Scientist: The surface this nanobody covers is a set of helices and an adjoining loop on a Roseobacteraceae protein annotated as molecular chaperone DnaK, possibly just one domain of it.

The target is: MGSIRNMNDTRRESYRTLIETRLADLAQEDALGQDAQAVVTLDQQAVGRLSRMDALQAQAMAKAQQSRRTQLSSLLHAALRRLDSNEFGYCDDCGEEIGEKRLMLNPTVTRCISCASG

The starting binder is: QVQLQESGGGLVQPGGSLRLSCAASGFTIYSNYMSWVRQAPGEGREWVSSILWIYDAIWYADSVKGRFTIARDNVKNTLYLLMDSLKSDDTAVYYCAKSLIGSPDGNFTYWGQGTQVTVSS

In silico complex, binder last:
């Protein structure tokens, strides 16, 4: 029969706004993180070897954070696609609705609390 | 520039109470996920509570539910954690965090320096 997975339009738009706001914030953080990944200028006579090692470590940490932001961006876009296809908010394992509090906390989840916890 | 400054920690006996504060600047706490996260010595970070104020949504970890209350003052742009019935297991450095999505999955966040809470006889 018809759309047992058909979320009403008001709830759908609320989740869309939540997700799009997160994507906008993520894009702003991504721009700030890109500046932190700028190539480190190595001047061994001015700063010494230990200070150069600290700068390289900070750059590596910034690149790792960039990778995490990219992954989160992918998950948020996937959530938007689920909204557009009426798949959002249903557990991939059991098909039941994922609780609203769980979705509001993290709109990228695809499994209900029972299936995620086992 | 996003900045978070925690305060209000201290030494307290079991069963006691504390109120932690987190002054935020460079953004408004109203429309952002704001979280409390703690880290006990030798352990990883443990999510405690989150709020997404614009939707009146509040979340607590099972370990603190019923004992801790997250609160805010929008005029002062300050987040609070009201801790009651404190136990030795609550001993940790408590961090205020701004995140892109809520915990417990560990998110991209800005952190303060933390405030120490010690629950000891």
């Amino acid at each position: 029969m018809g759309s047992i997975r058909n979320m009403n339009d008001t709830r759908r738009e609320s989740y869309r706004t939540l997700i799009e706001t997160r994507l906008a914030d993520l894009a702003q953080e991504d721009a700030l993180g890109q500046d932190a990944q700028a190539v480190v200028t190595l001047d061994q006579q001015a700063v010494g070897r230990l200070s150069r090692m600290d700068a390289l470590q900070a750059q590596a940490m910034a690149k790792a954070q960039q990778s995490r932001r990219t992954q989160l961006s992918s998950l948020l876009h996937a959530a938007l696609r689920r909204l557009d296809s009426n798949e959002f908010g249903y557990c991939d394992d059991c098909g039941e609705e994922i609780g609203e509090k769980r979705l509001m906390l993290n709109p990228t989840v695809t499994r209900c609390i029972s299936c995620a916890s086992g | 520039q996003v900045q978070l400054q925690e305060s209000g920690g201290g030494l307290v006996q079991p069963g006691g109470s504390l109120r932690l504060s987190c002054a935020a600047s460079g953004f408004t706490i109203y429309s952002n996920y704001m979280s409390w996260v703690r880290q006990a010595p030798g352990e990883g970070r443990e999510w405690v509570s989150s709020i997404l104020w614009i939707y009146d949504a509040i979340w607590y970890a099972d370990s603190v539910k019923g004992r801790f209350t997250i609160a805010r003052d929008n005029v002062k742009n300050t987040l609070y954690l009201l801790m009651d019935s404190l136990k030795s297991d609550d001993t940790a450095v408590y961090y205020c965090a701004k995140s892109l999505i809520g915990s417990p999955d560990g998110n991209f966040t800005y952190w303060g320096q933390g405030t120490q809470v010690t629950v000891s006889s």

Colleague: Our binding verdicts are computed from predicted structures, with nothing measured. Numbering runs sequentially along each chain, without an antibody scheme.

Scientist: Binder Tyr110, in the CDR3 loop, only grazes target Glu29 and Leu32. Would you expect Tyr110Phe to destabilise the complex?

Colleague: No, stability likely stays about the same. Phenylalanine rests against Glu29, so the hydroxyl seems dispensable. We keep the starting design.

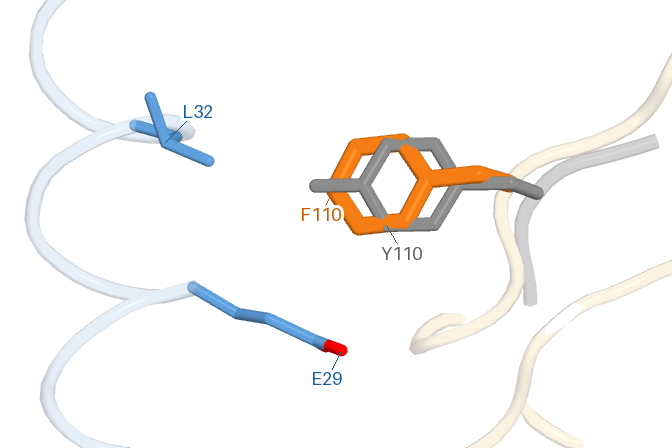
Tyr110Phe beside target Glu29 and Leu32, with the old side chain gray, the new one orange and target residues blue. Here and below, any dashes link polar atoms that lie close in one sampled model; the text goes by what most predictions agree on, which may be fewer bonds.

Scientist: Binder Tyr33, in CDR1, lies against target Leu18, Arg22, Met104 and Leu105, and hydrogen-bonds to the Met104 backbone. Is binding gained or reduced with Tyr33Pro?

Colleague: Predicted binding is reduced, and no reliable pose emerges. Proline probably cannot replace either the ring's broad contact or its hydrogen bond.

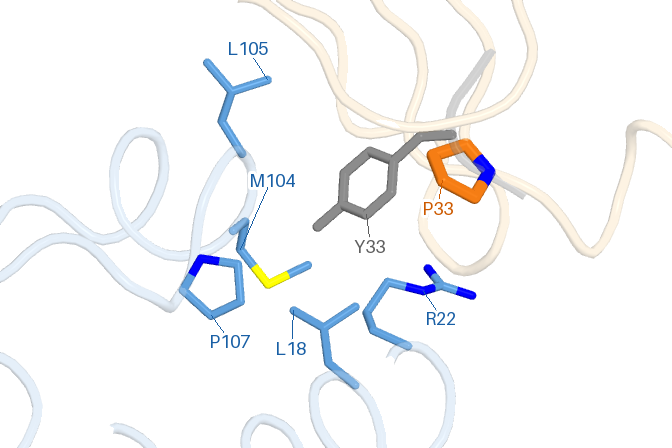
Tyr33Pro laid onto the earlier pose, with target Leu18, Arg22, Met104 and Leu105.

Scientist: Tyr33Asp+Tyr55Ile changes that same tyrosine and one in CDR2 that touches target Met104. Is the pair beneficial, detrimental or neutral?

Colleague: Detrimental, by prediction. The mutant cannot be placed with confidence. A charge in a largely oily patch may be costly, but the effects of the two edits cannot be separated.

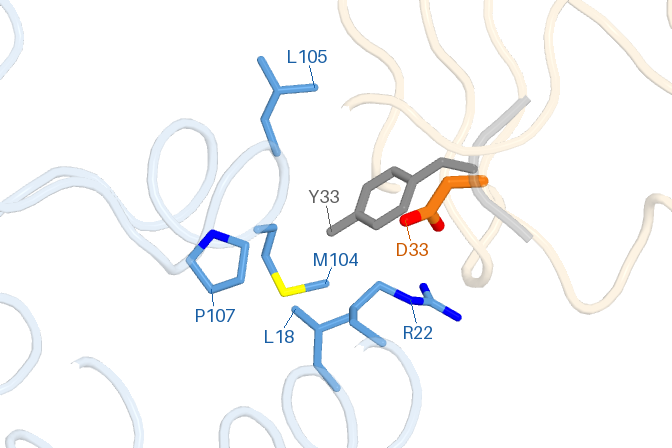
Tyr33Asp laid onto the earlier pose, with target Leu18, Arg22, Met104 and Leu105.

Scientist: Binder Ser31 in CDR1 brushes target Arg22, while binder Ile101 in CDR3 contacts target Leu72 and Asn106. What does Ser31Thr+Ile101Phe do to binding?

Colleague: Modelled binding is essentially unchanged, so neither edit is carried forward. The Thr31 backbone hydrogen-bonds to Arg22, and Phe101 additionally reaches target Leu76, Pro107 and Thr108. Elsewhere, binder Lys98 gains a salt bridge to target Asp25, but binder Ile58 loses a hydrogen bond and Leu100 trades contacts. The gains and losses may cancel.

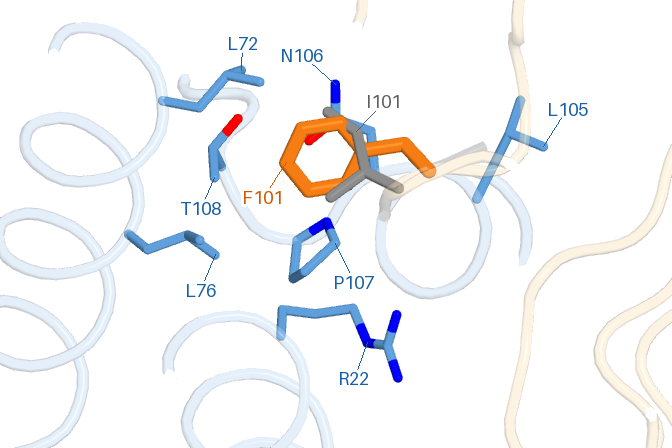
Ile101Phe with target Leu72, Leu76, Asn106, Pro107 and Thr108.

Scientist: Back at binder Tyr33, between target Leu18 and Met104, is Tyr33Glu expected to enhance or reduce affinity?

Colleague: It is expected to reduce it, and the pose is uncertain. Glutamate might in principle pair with target Arg22, but that apparently cannot make up for losing tyrosine.

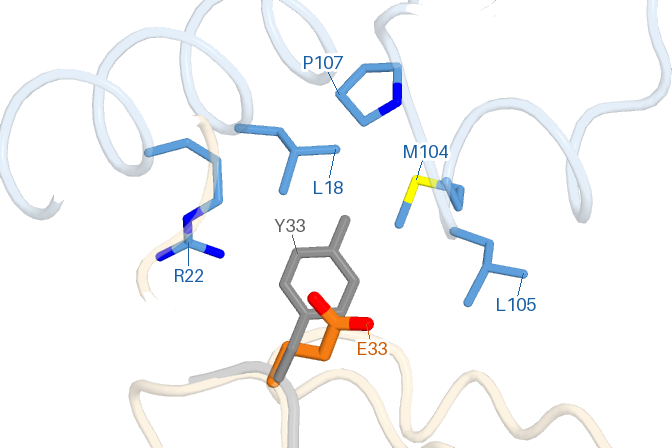
Tyr33Glu laid onto the earlier pose, with target Leu18, Arg22, Met104 and Leu105.

Scientist: Binder Trp59, in CDR2, covers target Lys101, Met104 and Leu105 and hydrogen-bonds to that lysine's backbone. Should Trp59Gln be adopted or avoided?

Colleague: Avoided, as predicted binding drops. No convincing placement appears. Glutamine can donate a hydrogen bond too, so the missing ingredient is probably tryptophan's wide nonpolar face.

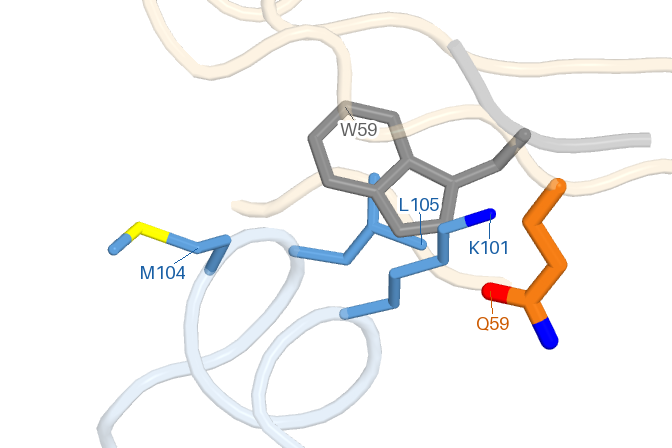
Trp59Gln with target Lys101, Met104 and Leu105.

Scientist: Binder Tyr55 leans only on target Met104. Would you expect Tyr55Leu to destabilise the complex?

Colleague: No, the complex is likely stabilised by a large margin, making this the best design so far. The pose shifts, and Leu55 nestles against target Arg11, Tyr15 and Met104, its backbone hydrogen-bonding to Arg11. Binder Asn32, Leu52 and Ile54 now engage target Arg22, Leu18 and Ser14 respectively, while binder Ile58 and Trp59 release target Lys101. The smaller side chain may let CDR2 settle against the helix.

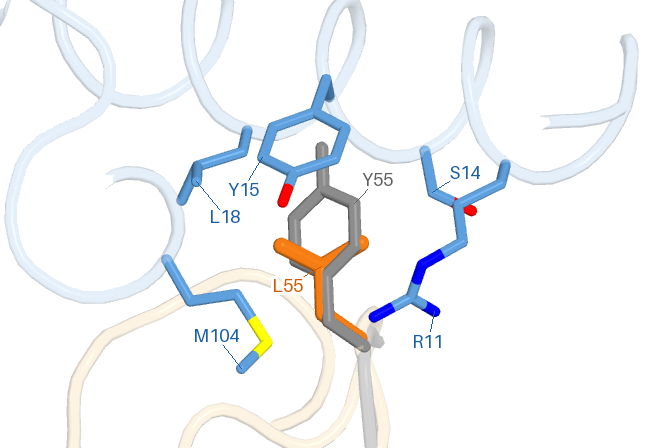
Tyr55Leu, with the old binder laid onto the new pose, beside target Arg11, Ser14, Tyr15, Leu18 and Met104.

Scientist: In that design, binder Ile101 touches just target Asn106. Is binding gained or reduced with Ile101Arg?

Colleague: Greatly reduced in the prediction, with no trustworthy pose. A long, positive side chain probably suits the nearby leucines and proline of the target poorly.

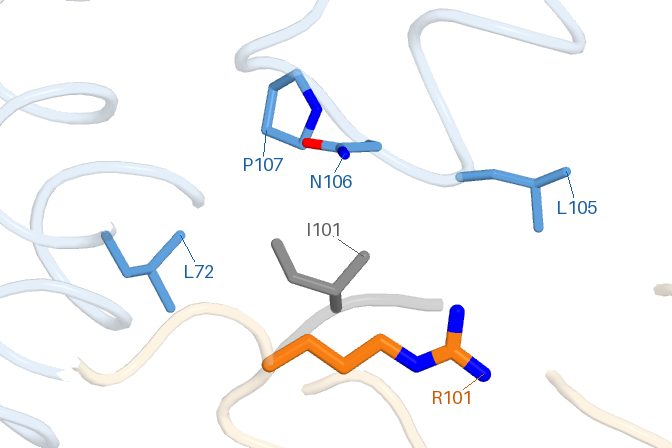
Ile101Arg laid onto the earlier pose, with target Leu72, Leu105, Asn106 and Pro107.

Scientist: Binder Tyr33 retains its packing and now hydrogen-bonds to the backbones of target Met104 and Leu105. Is Tyr33Phe beneficial, detrimental or neutral?

Colleague: It is predicted to be strongly detrimental. The binder adopts a different pose, with Phe33 against target Met61 and Gln65. Only a hydroxyl is removed, which suggests that its hydrogen bonds hold the binder in register.

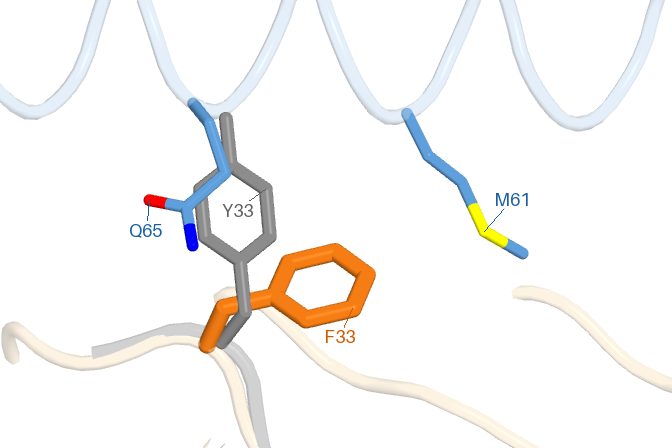
Tyr33Phe, with the old binder laid onto the new pose, beside target Met61 and Gln65.

Scientist: Take binder Ile101 again, next to target Asn106. What consequence does Ile101Phe alone have in the Leu55 design?

Colleague: Predicted binding becomes stronger, and this is now the best design so far. The ring spans target Leu72, Leu76, Asn106, Pro107 and Thr108, plausibly filling the space between helix and loop without arginine's charge. Its earlier neutral showing comes with Thr31 and Tyr55 present, so context seems to matter.

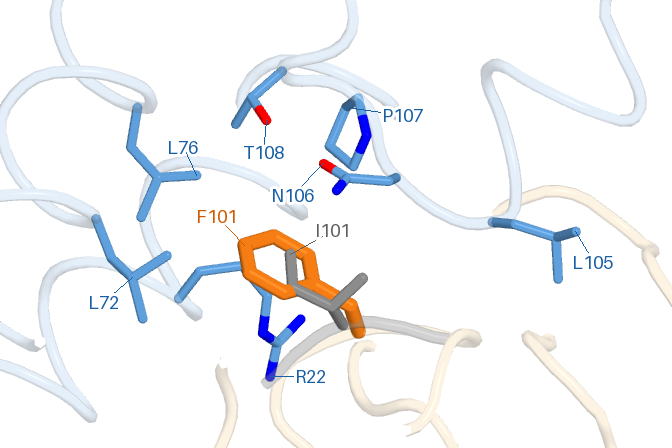
Ile101Phe among target Leu72, Leu76, Asn106, Pro107 and Thr108.

Scientist: Binder Ser103, in CDR3, skims target Leu105. Is Ser103Leu expected to enhance or reduce affinity?

Colleague: It is expected to do neither, so serine stays. Leucine finds no lasting partner. Binder Phe108 picks up target Arg68, Arg69 and Leu72, but those contacts bring no evident benefit.

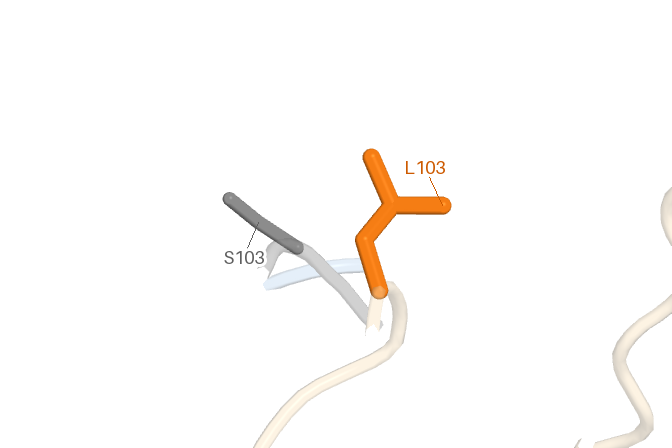
Ser103Leu, with no target residue close enough to be drawn.

Scientist: Binder Leu52, in CDR2, sits against target Leu18. Should Leu52Tyr be adopted or avoided?

Colleague: Avoided, since computed binding falls sharply. The mutant has no dependable pose, perhaps because tyrosine is too bulky for a snug contact between leucines.

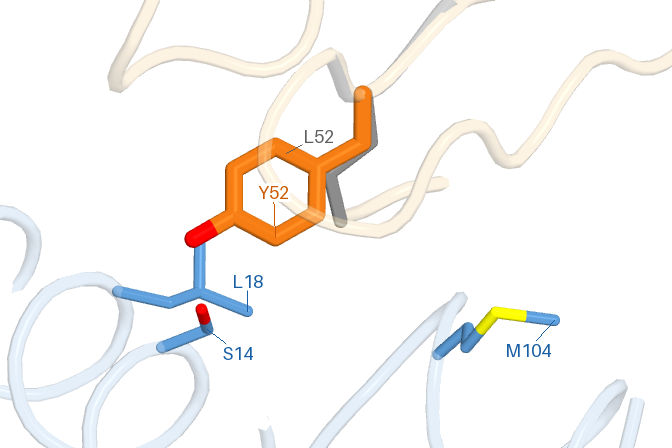
Leu52Tyr laid onto the earlier pose, with target Ser14, Leu18 and Met104.

Scientist: Binder Ser31 now hydrogen-bonds to target Arg22 through its backbone, while binder Asn107 in CDR3 has no consistent contact. Would you expect Ser31Thr+Asn107Asp to destabilise the complex?

Colleague: No, it is likely stabilised, and both edits join the best design so far. Thr31 keeps the hydrogen bond and adds contact with target Thr21. Asp107 just reaches target Arg68, possibly offering charge attraction, and binder Phe108 settles onto target Arg68, Arg69 and Leu72. Neither edit can take the credit alone.

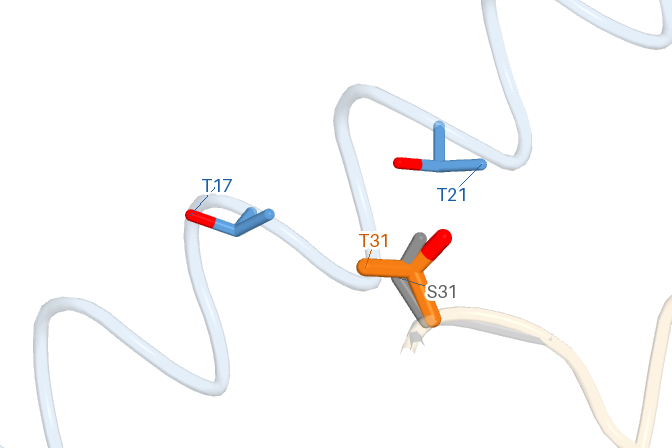
Ser31Thr with target Thr17 and Thr21.

Scientist: Binder Asn32, in CDR1, hydrogen-bonds to target Arg22. Is binding gained or reduced with Asn32Ile?

Colleague: Modelled binding is much reduced, and the placement becomes unreliable. Isoleucine's side chain cannot accept a hydrogen bond, which probably deprives the arginine of a polar partner.

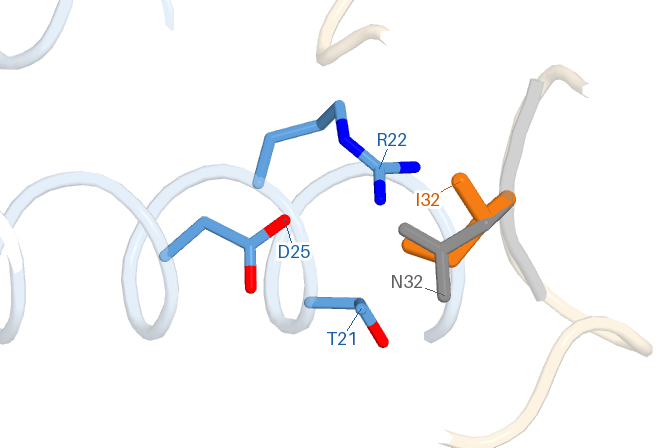
Asn32Ile laid onto the earlier pose, with target Thr21, Arg22 and Asp25.

Scientist: Binder Thr31 touches target Thr21 and bonds to Arg22. Which label fits Thr31Asn: beneficial, detrimental or neutral?

Colleague: Neutral, by prediction, so threonine stays. Asparagine keeps the backbone bond and hydrogen-bonds to Thr21 instead of resting on it, apparently an even exchange.

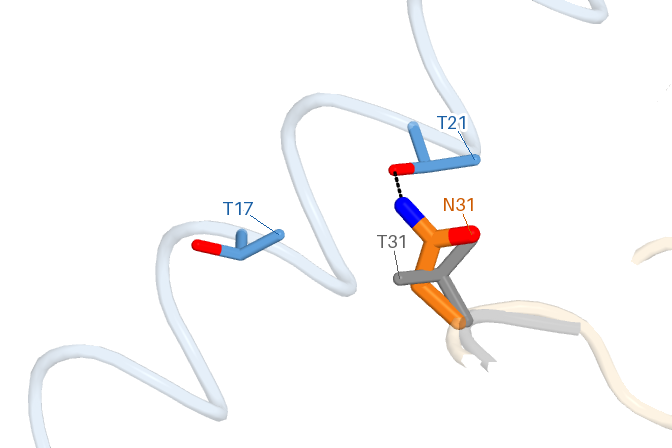
Thr31Asn with target Thr17 and Thr21.

Scientist: Binder Tyr33 still contacts target Leu18, Arg22, Met104 and Leu105, and bonds to the Met104 backbone. What does Tyr33Arg do to binding?

Colleague: Predicted binding becomes far weaker. Arginine makes only glancing contact with Arg22 and Leu105. Binder Leu100 also loses target Leu26, and binder Gly102 loses its backbone bond to Leu105. Losing the ring and placing like charges together probably loosens the neighbouring CDR3.

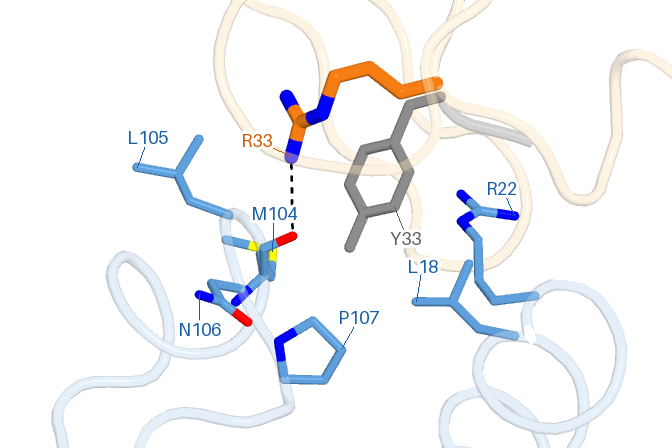
Tyr33Arg with target Leu18, Arg22, Met104 and Leu105.

Scientist: Which design ranks best overall?

Colleague: The one carrying Ser31Thr+Tyr55Leu+Ile101Phe+Asn107Asp. It is predicted to bind far better than the start, with a confidently modelled interface.

Its sequence is: QVQLQESGGGLVQPGGSLRLSCAASGFTIYTNYMSWVRQAPGEGREWVSSILWILDAIWYADSVKGRFTIARDNVKNTLYLLMDSLKSDDTAVYYCAKSLFGSPDGDFTYWGQGTQVTVSS

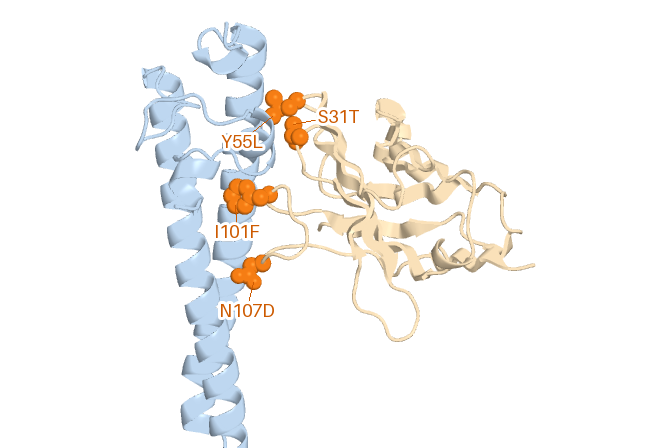
The final complex, with the target pale blue, the binder pale orange and side chains that differ from the start as orange spheres.

Scientist: So what does this target want from a binder?

Colleague: The predictions favor tyrosine at binder position 33, with its ring against target Leu18, Arg22, Met104 and Leu105 and its hydroxyl bonded to the backbone. In CDR2 they favor nonpolar side chains of suitable size: Leu52 on target Leu18, Leu55 by target Tyr15, and Trp59 over target Met104 and Leu105. In CDR3, Phe101 suits the gap between target Leu76 and the loop, flanked by backbone hydrogen bonds from binder Leu100 and Gly102. Target Arg22 appears to want a polar partner such as binder Asn32.

Binder positions 31, 103 and 110 tolerate the alternatives tried. The predictions argue against replacing Tyr33, even with phenylalanine, and against a positive charge at 101, a bulky ring at 52, a smaller polar residue at 59 or a nonpolar one at 32.